# Mutating a minibinder against an FeS cluster biogenesis protein

The starting design was a helical minibinder of 88 residues, modelled against an FeS cluster biogenesis domain-containing protein from Lactobacillus iners.

Target sequence: MLIKKIISLNIKTAAADLLQNKIFDNAVIILALNDGSNKYSTVGGTCTIGANFQLVILSKYDSQYDIEIDNNMNIPMYTSQDELQYLTKGLTLGAKAGVLFLSSDEGIIDSAVSINNKTCHTN

Starting design: SPTFEMSEKIYQNYVSAVKKQIKDKEMKKIVIEFLEKARSIASFDELDSILDKYLERAKGNLELKLILLFFHRLIKHMAKQFRKKVSQ

Backbone model:
Amino acid sequence: MLIKKIISLNIKTAAADLLQNKIFDNAVIILALNDGSNKYSTVGGTCTIGANFQLVILSKYDSQYDIEIDNNMNIPMYTSQDELQYLTKGLTLGAKAGVLFLSSDEGIIDSAVSINNKTCHTN
Amino acid sequence: SPTFEMSEKIYQNYVSAVKKQIKDKEMKKIVIEFLEKARSIASFDELDSILDKYLERAKGNLELKLILLFFHRLIKHMAKQFRKKVSQ
């Protein structure tokens, strides 16, 4: 029997409040590593060992991130195969002192998750 | 296909980073052991197999799991760039 893993994210109230200020109609969110390996990475020169994540806010779907994340805000949210090894059971997005953090039943995955709004840059 | 080999300079840079940033002696030893085993690989399947063995040892230790995944991604990236150059 194959056991299919379902990606679900529980967004805590404090995190939902922070996201509510950033999202708009038809926004899409990508949960992505911020490690220099993908087109959304903003990391320049940091050598911190460990998981580094960001939420990327887009105005349209990106087919490179085709794994759906079910969530309690019903926001279109996606990730990719590269992230799956980090995204285990009990995945939760919280906030403390205005800073997002990502955790699971195993513990804190990333204590400082950034928001990357790709819909507001037109130069 | 040629074997990917991590240069001594890169290997020592990773070992140095582990010694600076990881405080737990047992975790340092495990991560350095992983780096040594993963510095010469014949395939992506070999690298993934090495990772799986070390993830079993990291059961119940999220910090160690995250560190192993971090280095696995760095090594896999280098191996992909190596294979890209060889195929040209």

Binder helix 4 supplied most of the interface. At one end, binder L62 lay against target E106 and G107, and binder K65 formed a salt bridge with E106. Binder L66 and L69 flanked target Y86, while binder I67, F70 and F71 gathered around I49 in a target loop. Further along, binder R73 reached target L33, D35, S37, D82 and Y86. From helix 1, binder Q21 hydrogen-bonded to the target backbone at C47 and I49.

All structures and binding effects here came from computation, and none was measured. Every mutation was made in the binder, on the running best.

## Step 1: Q21H and L62K

With Q21H and L62K made, the binder was predicted to bind far worse. No reliable pose emerged. Histidine may have been unable to reproduce the glutamine's hydrogen bonds to the target loop, while lysine put a charge where leucine had covered target E106 and G107. Either could have been responsible.

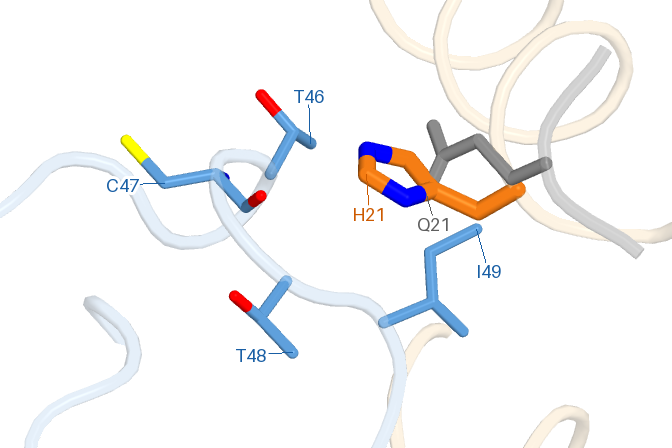
Q21H beside target T46, C47, T48 and I49, with the old side chain gray, the new one orange and target residues blue. Dashes in these pictures mark polar contacts in a single prediction; the discussion ignores those that don't recur across predictions.

## Step 2: A17L, Q21F, L62Q and K65V

For the binder carrying A17L, Q21F, L62Q and K65V, predicted association was strongly disfavored relative to the running best. The complex could not be modelled with confidence. Leucine added bulk where binder A17 had just grazed target I49, and phenylalanine had no amide to offer the loop backbone. Near target E106, a hydrophobic side chain turned polar and the salt bridge lost its lysine. These effects could not be separated.

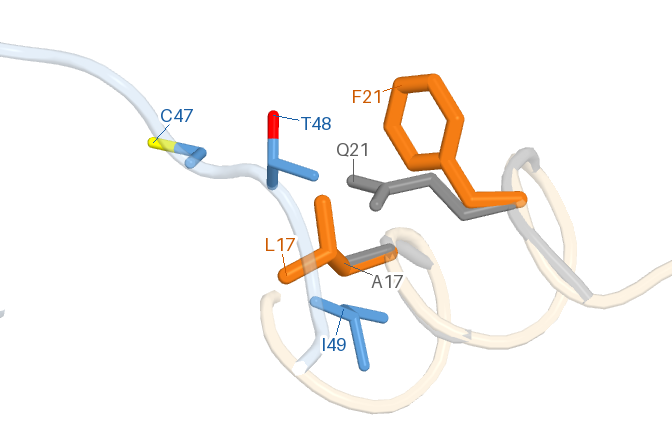
Q21F and A17L near target C47, T48 and I49, with the variant laid onto the earlier pose.

## Step 3: Q21W, L62K, L66R and I67M

Under Q21W, L62K, L66R and I67M, computed affinity fell sharply. The binder's placement became uncertain. Tryptophan and methionine reshaped the surface that had met target I49, and arginine brought a charge to the hydrophobic contact with target Y86 and I109. Every variant replacing binder Q21 had fared badly, but each had also changed binder L62.

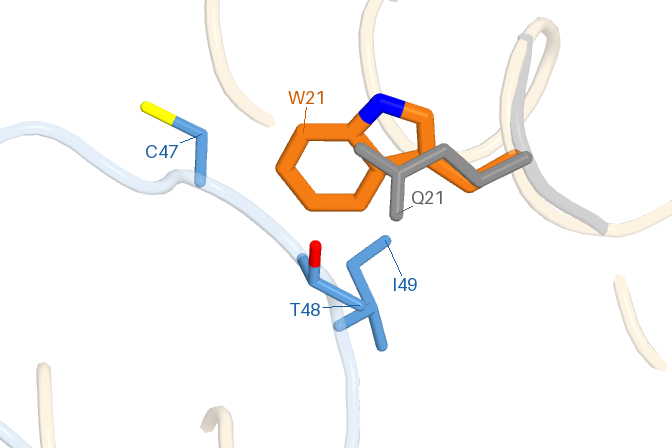
Q21W near target C47, T48 and I49, with the variant superimposed on the earlier pose.

## Step 4: F70H and R73N

The F70H and R73N changes seemed to help predicted binding. Binder F70 had rested against target T48, I49 and G50. Histidine kept the packing on I49 and G50 and added hydrogen bonds to the target backbone at G45 and G50, while its own backbone bonded to target Y86. A ring with polar nitrogens plausibly suited a loop with exposed backbone.

The shorter binder N73 gave up arginine's salt bridge with target D35 and only brushed its neighbors. Elsewhere, binder A17 and Q21 gained contacts with target T46, and binder K80 paired with target D82. Neither mutation could be credited alone, and both were carried forward.

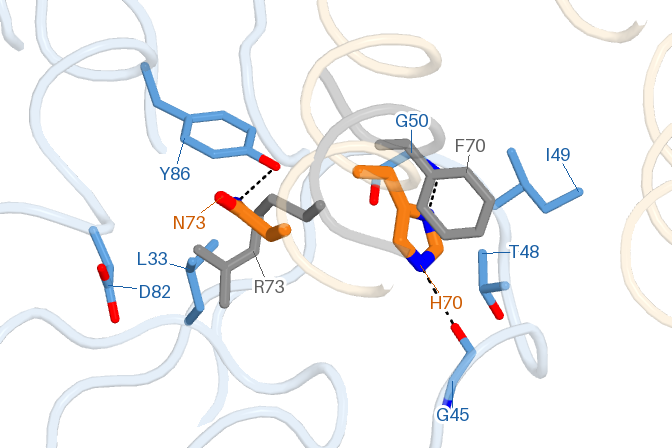
F70H and R73N among target L33, G45, T48, I49, G50, D82 and Y86.

## Step 5: Y14L and H70S

Y14L with H70S was likely a setback for predicted binding. Binder Y14 had packed against target T46, which leucine scarcely reached. Serine at binder position 70 kept the contact with target G50 and the main-chain bond to target Y86, but lost the I49 packing and the hydrogen bonds to the loop backbone. The A17 contact with target T46 and the K80 salt bridge also disappeared. Both replacements were probably too small to hold the loop as before.

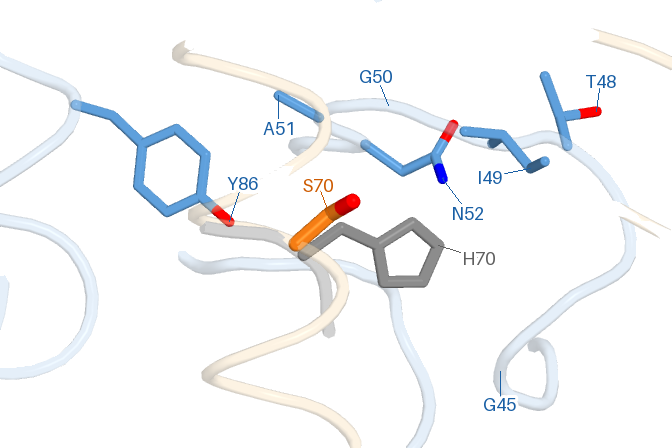
H70S beside target G45, T48, I49, G50, A51, N52 and Y86.

## Step 6: Y14K and L51F

The Y14K and L51F variant had much weaker predicted binding than the running best. It yielded no trustworthy pose. A flexible, charged lysine replaced the ring against target T46. Binder L51, in helix 3, had made only a glancing contact with target Q85, so phenylalanine there might have crowded either the interface or the binder's own helices.

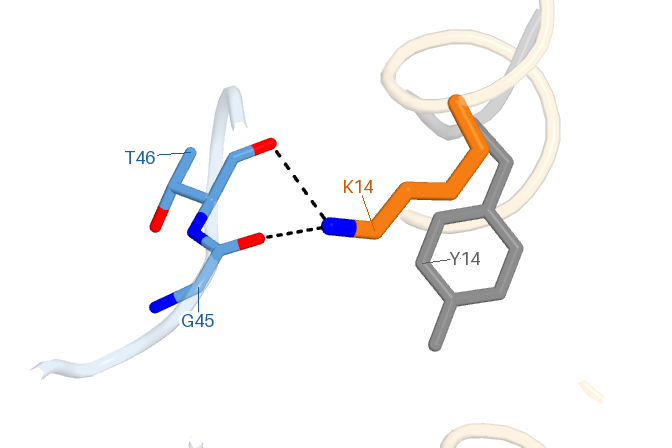
Y14K near target G45 and T46.

## Step 7: L62F, K65A, L66I and L74K

Once L62F, K65A, L66I and L74K were made, the binder was expected to bind far worse. Its position on the target was unresolved. Phenylalanine enlarged the side chain facing target E106 and G107, and alanine removed the charge that had paired with E106. Isoleucine altered the shape against target A51, Y86 and I109, and lysine replaced a leucine lying on target G45. No single cause stood out.

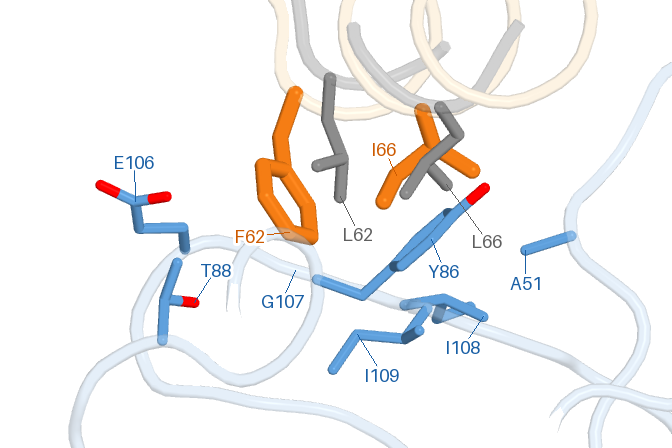
L62F and L66I near target A51, Y86, T88 and E106 through I109.

## Step 8: F71V

For the binder carrying F71V, computed association was heavily disfavored relative to the running best. This mutation alone left the model without a dependable pose. Binder F71 had packed against target I49, and valine, though also hydrophobic, was probably too short to reach it. Valine's poorer fit in helices may have added to the cost.

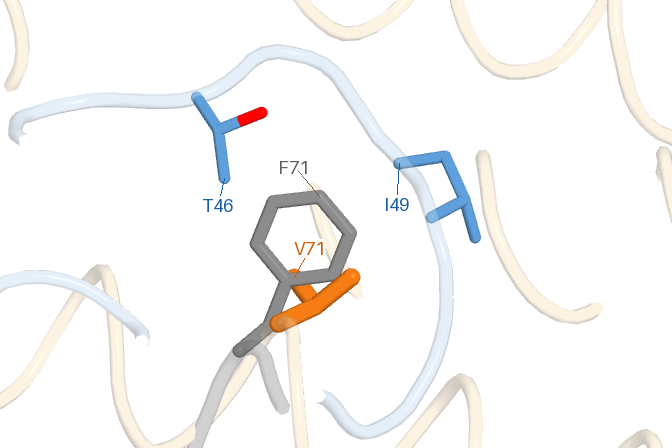
F71V near target T46 and I49.

## Step 9: L66M, L69E, F71L and L74V

Under L66M, L69E, F71L and L74V, predicted affinity dropped steeply. No convincing complex formed. Methionine changed the fit against target A51, Y86 and I109, and glutamate put a charge where leucine had covered target Q85 and Y86. The side chains facing target I49 and G45 both shrank. The result was consistent with a need for the ring at binder position 71, without isolating it.

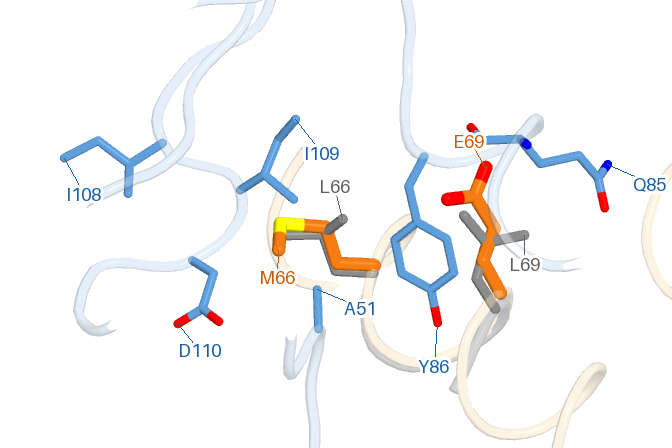
L66M and L69E near target A51, Q85, Y86, I108, I109 and D110, with the variant laid onto the earlier pose.

## Step 10: L66F

The L66F change seemed to do little to predicted binding. Phenylalanine met the same target residues as leucine: A51, Y86 and I109. Binder K65 gained a hydrogen bond to the backbone of target Q85 and binder L74 reached target G36, but the K80 salt bridge with target D82 was lost. The site apparently accepted a larger hydrophobe without rewarding it, and L66 stayed.

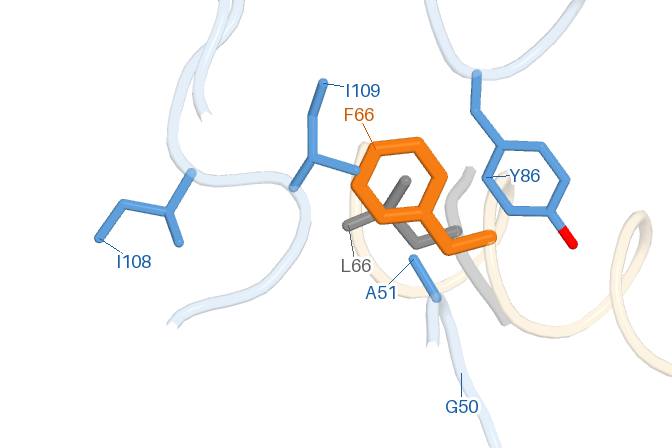
L66F among target G50, A51, Y86, I108 and I109.

## Step 11: K65E and L66F

K65E with L66F was likely a major setback for computed affinity. The model found no secure placement. Since L66F alone had been tolerated, suspicion fell on K65E. Binder K65 had formed a salt bridge with target E106, and reversing its charge presumably turned attraction into repulsion.

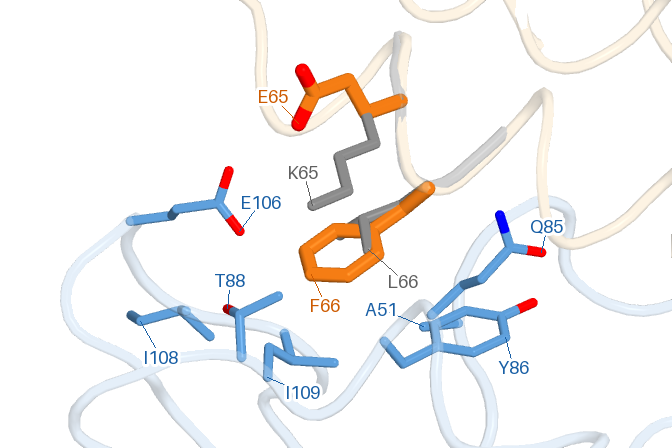
L66F and K65E near target A51, Q85, Y86, T88, E106, I108 and I109, with the variant superimposed on the earlier pose.

## Step 12: L62F and H70R

Predicted binding of the L62F and H70R variant was far weaker than that of the running best. The pose could not be trusted. Phenylalanine added bulk beside target E106 and G107. Arginine replaced the compact ring that had bonded to the backbone of target G45 and G50, and its length and charge may have fitted that loop poorly.

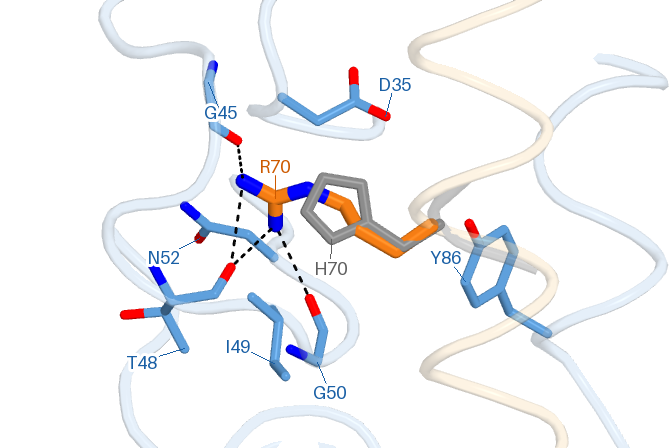
H70R near target D35, G45, T48, I49, G50, N52 and Y86.

## Step 13: L62F

With L62F made alone, the binder was predicted to bind better. Phenylalanine kept leucine's contacts with target E106 and G107 and extended to target I109, probably covering more of the strand's hydrophobic surface. Binder H70 also gained packing against target G45. L62F was carried forward, and its benefit pointed to H70R in step 12, and the accompanying mutations in step 7, as the likely causes of those losses.

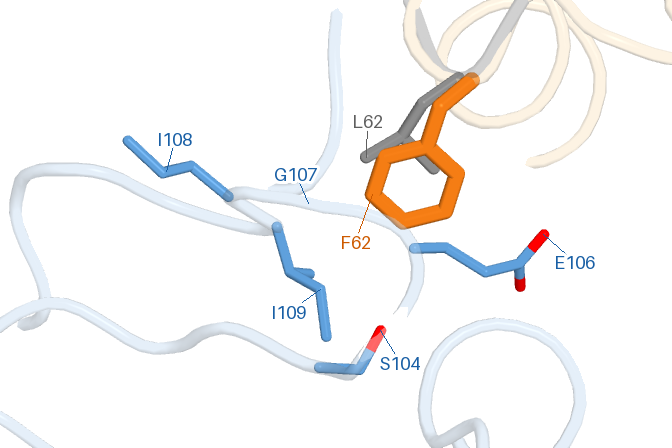
L62F beside target S104, E106, G107, I108 and I109.

## Step 14: N13E

For the binder carrying N13E, predicted association was on par with the running best. Neither asparagine nor glutamate at this helix 1 position made a lasting contact with the target. Binder A17 lost its packing against target I49 at no evident cost. The mutation was not kept.

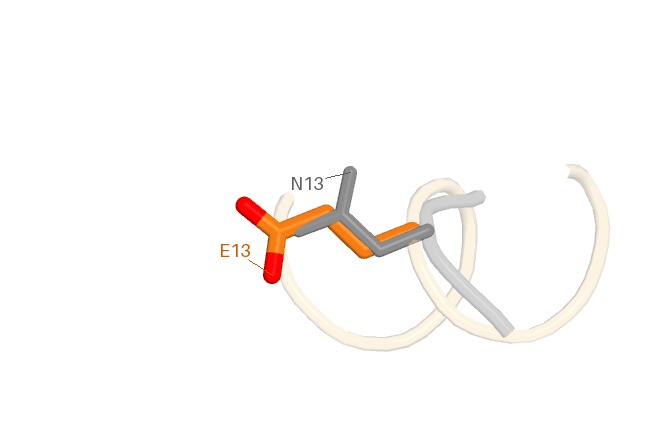
N13E, with no target residue close enough to be drawn.

## Step 15: S1G, N13E, F44L and Q81E

Under S1G, N13E, F44L and Q81E, computed affinity went up. Binder E13 now packed against target T46. The other mutated positions, at the N terminus and in helices 3 and 4, had no persistent target contact before or after. Binder H77 gained a hydrogen bond to target D82, while binder H70 lost its packing on target G45. Because N13E alone had been neutral, the contacts did not clearly explain the gain. The whole set was carried forward.

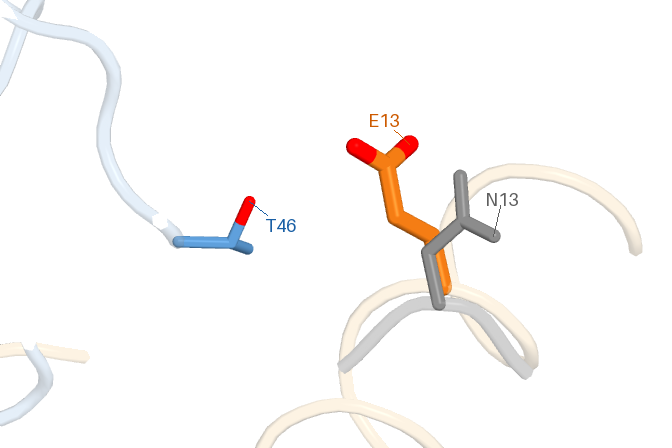
N13E beside target T46.

## Step 16: F62Y and L66Y

The F62Y and L66Y changes seemed to hurt predicted binding badly. Binder Y62 touched only target E106, losing phenylalanine's contacts with G107 and I109. Binder Y66 still met target A51, Y86 and I109. Binder K65 gained a hydrogen bond to the backbone of target Q85, and binder N73 exchanged its bond with target S37 for one with Y86. Binder H70 lost its main-chain bond to target Y86, and binder L74 left target D35.

Phenylalanine had been acceptable at each mutated position, so the added hydroxyls probably suited this hydrophobic patch poorly, though either might have dominated. Neither tyrosine was kept.

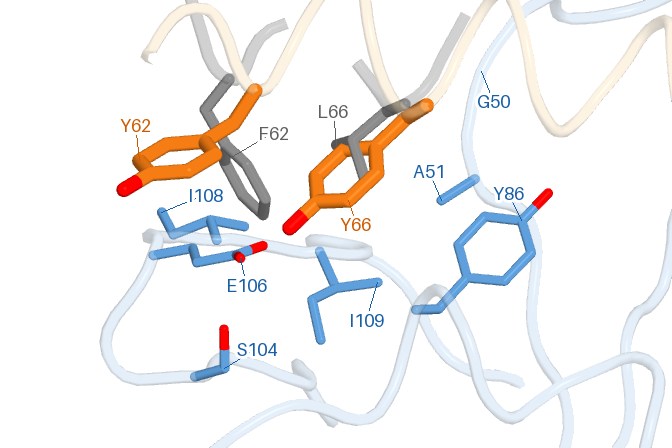
L66Y and F62Y among target G50, A51, Y86, S104, E106, I108 and I109.

## The resulting design

The overall best came from step 15 and carried S1G, N13E, F44L, L62F, F70H, R73N and Q81E. It was predicted to bind far better than the starting design, with a confidently modelled interface.

Final design: GPTFEMSEKIYQEYVSAVKKQIKDKEMKKIVIEFLEKARSIASLDELDSILDKYLERAKGNFELKLILLHFHNLIKHMAKEFRKKVSQ

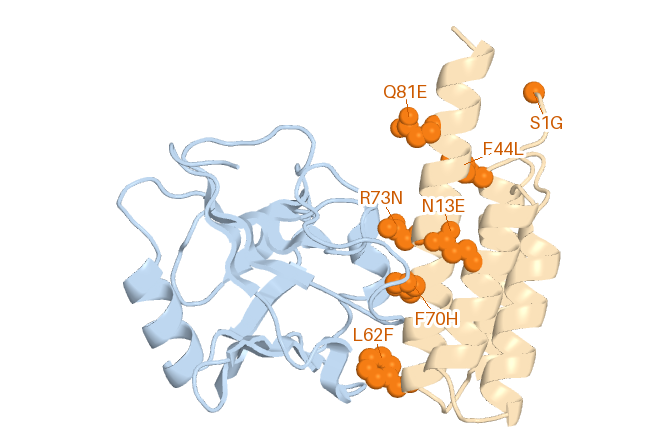
The whole final complex, with the target pale blue, the binder pale orange and side chains that differ from the start as orange spheres.

## What this target wants from a binder

Along the target loop from G45 to G50, the predictions favored hydrophobic packing combined with hydrogen bonds to the backbone. The clearest requirement was a large side chain against target I49, supplied by binder F71 with I67 alongside. Binder H70 and Q21 provided the hydrogen bonds, and binder Y14 and A17 lay against target T46. Support for Q21 and Y14 came only from combined mutations.

Around target Y86 and I109, the predictions favored nonpolar side chains: phenylalanine at binder position 62, leucine or phenylalanine at 66, and the retained leucine at 69. A positive charge at binder position 65 suited target E106. At the interface's other end, binder N73 hydrogen-bonded to target D35 and S37, L74 covered target D35 and G45, and K76 and H77 engaged target D82, although none was tested alone.

The predictions argued against shrinking binder F71, placing an acid opposite target E106, replacing binder H70 with serine or arginine, and putting tyrosines at both binder positions 62 and 66.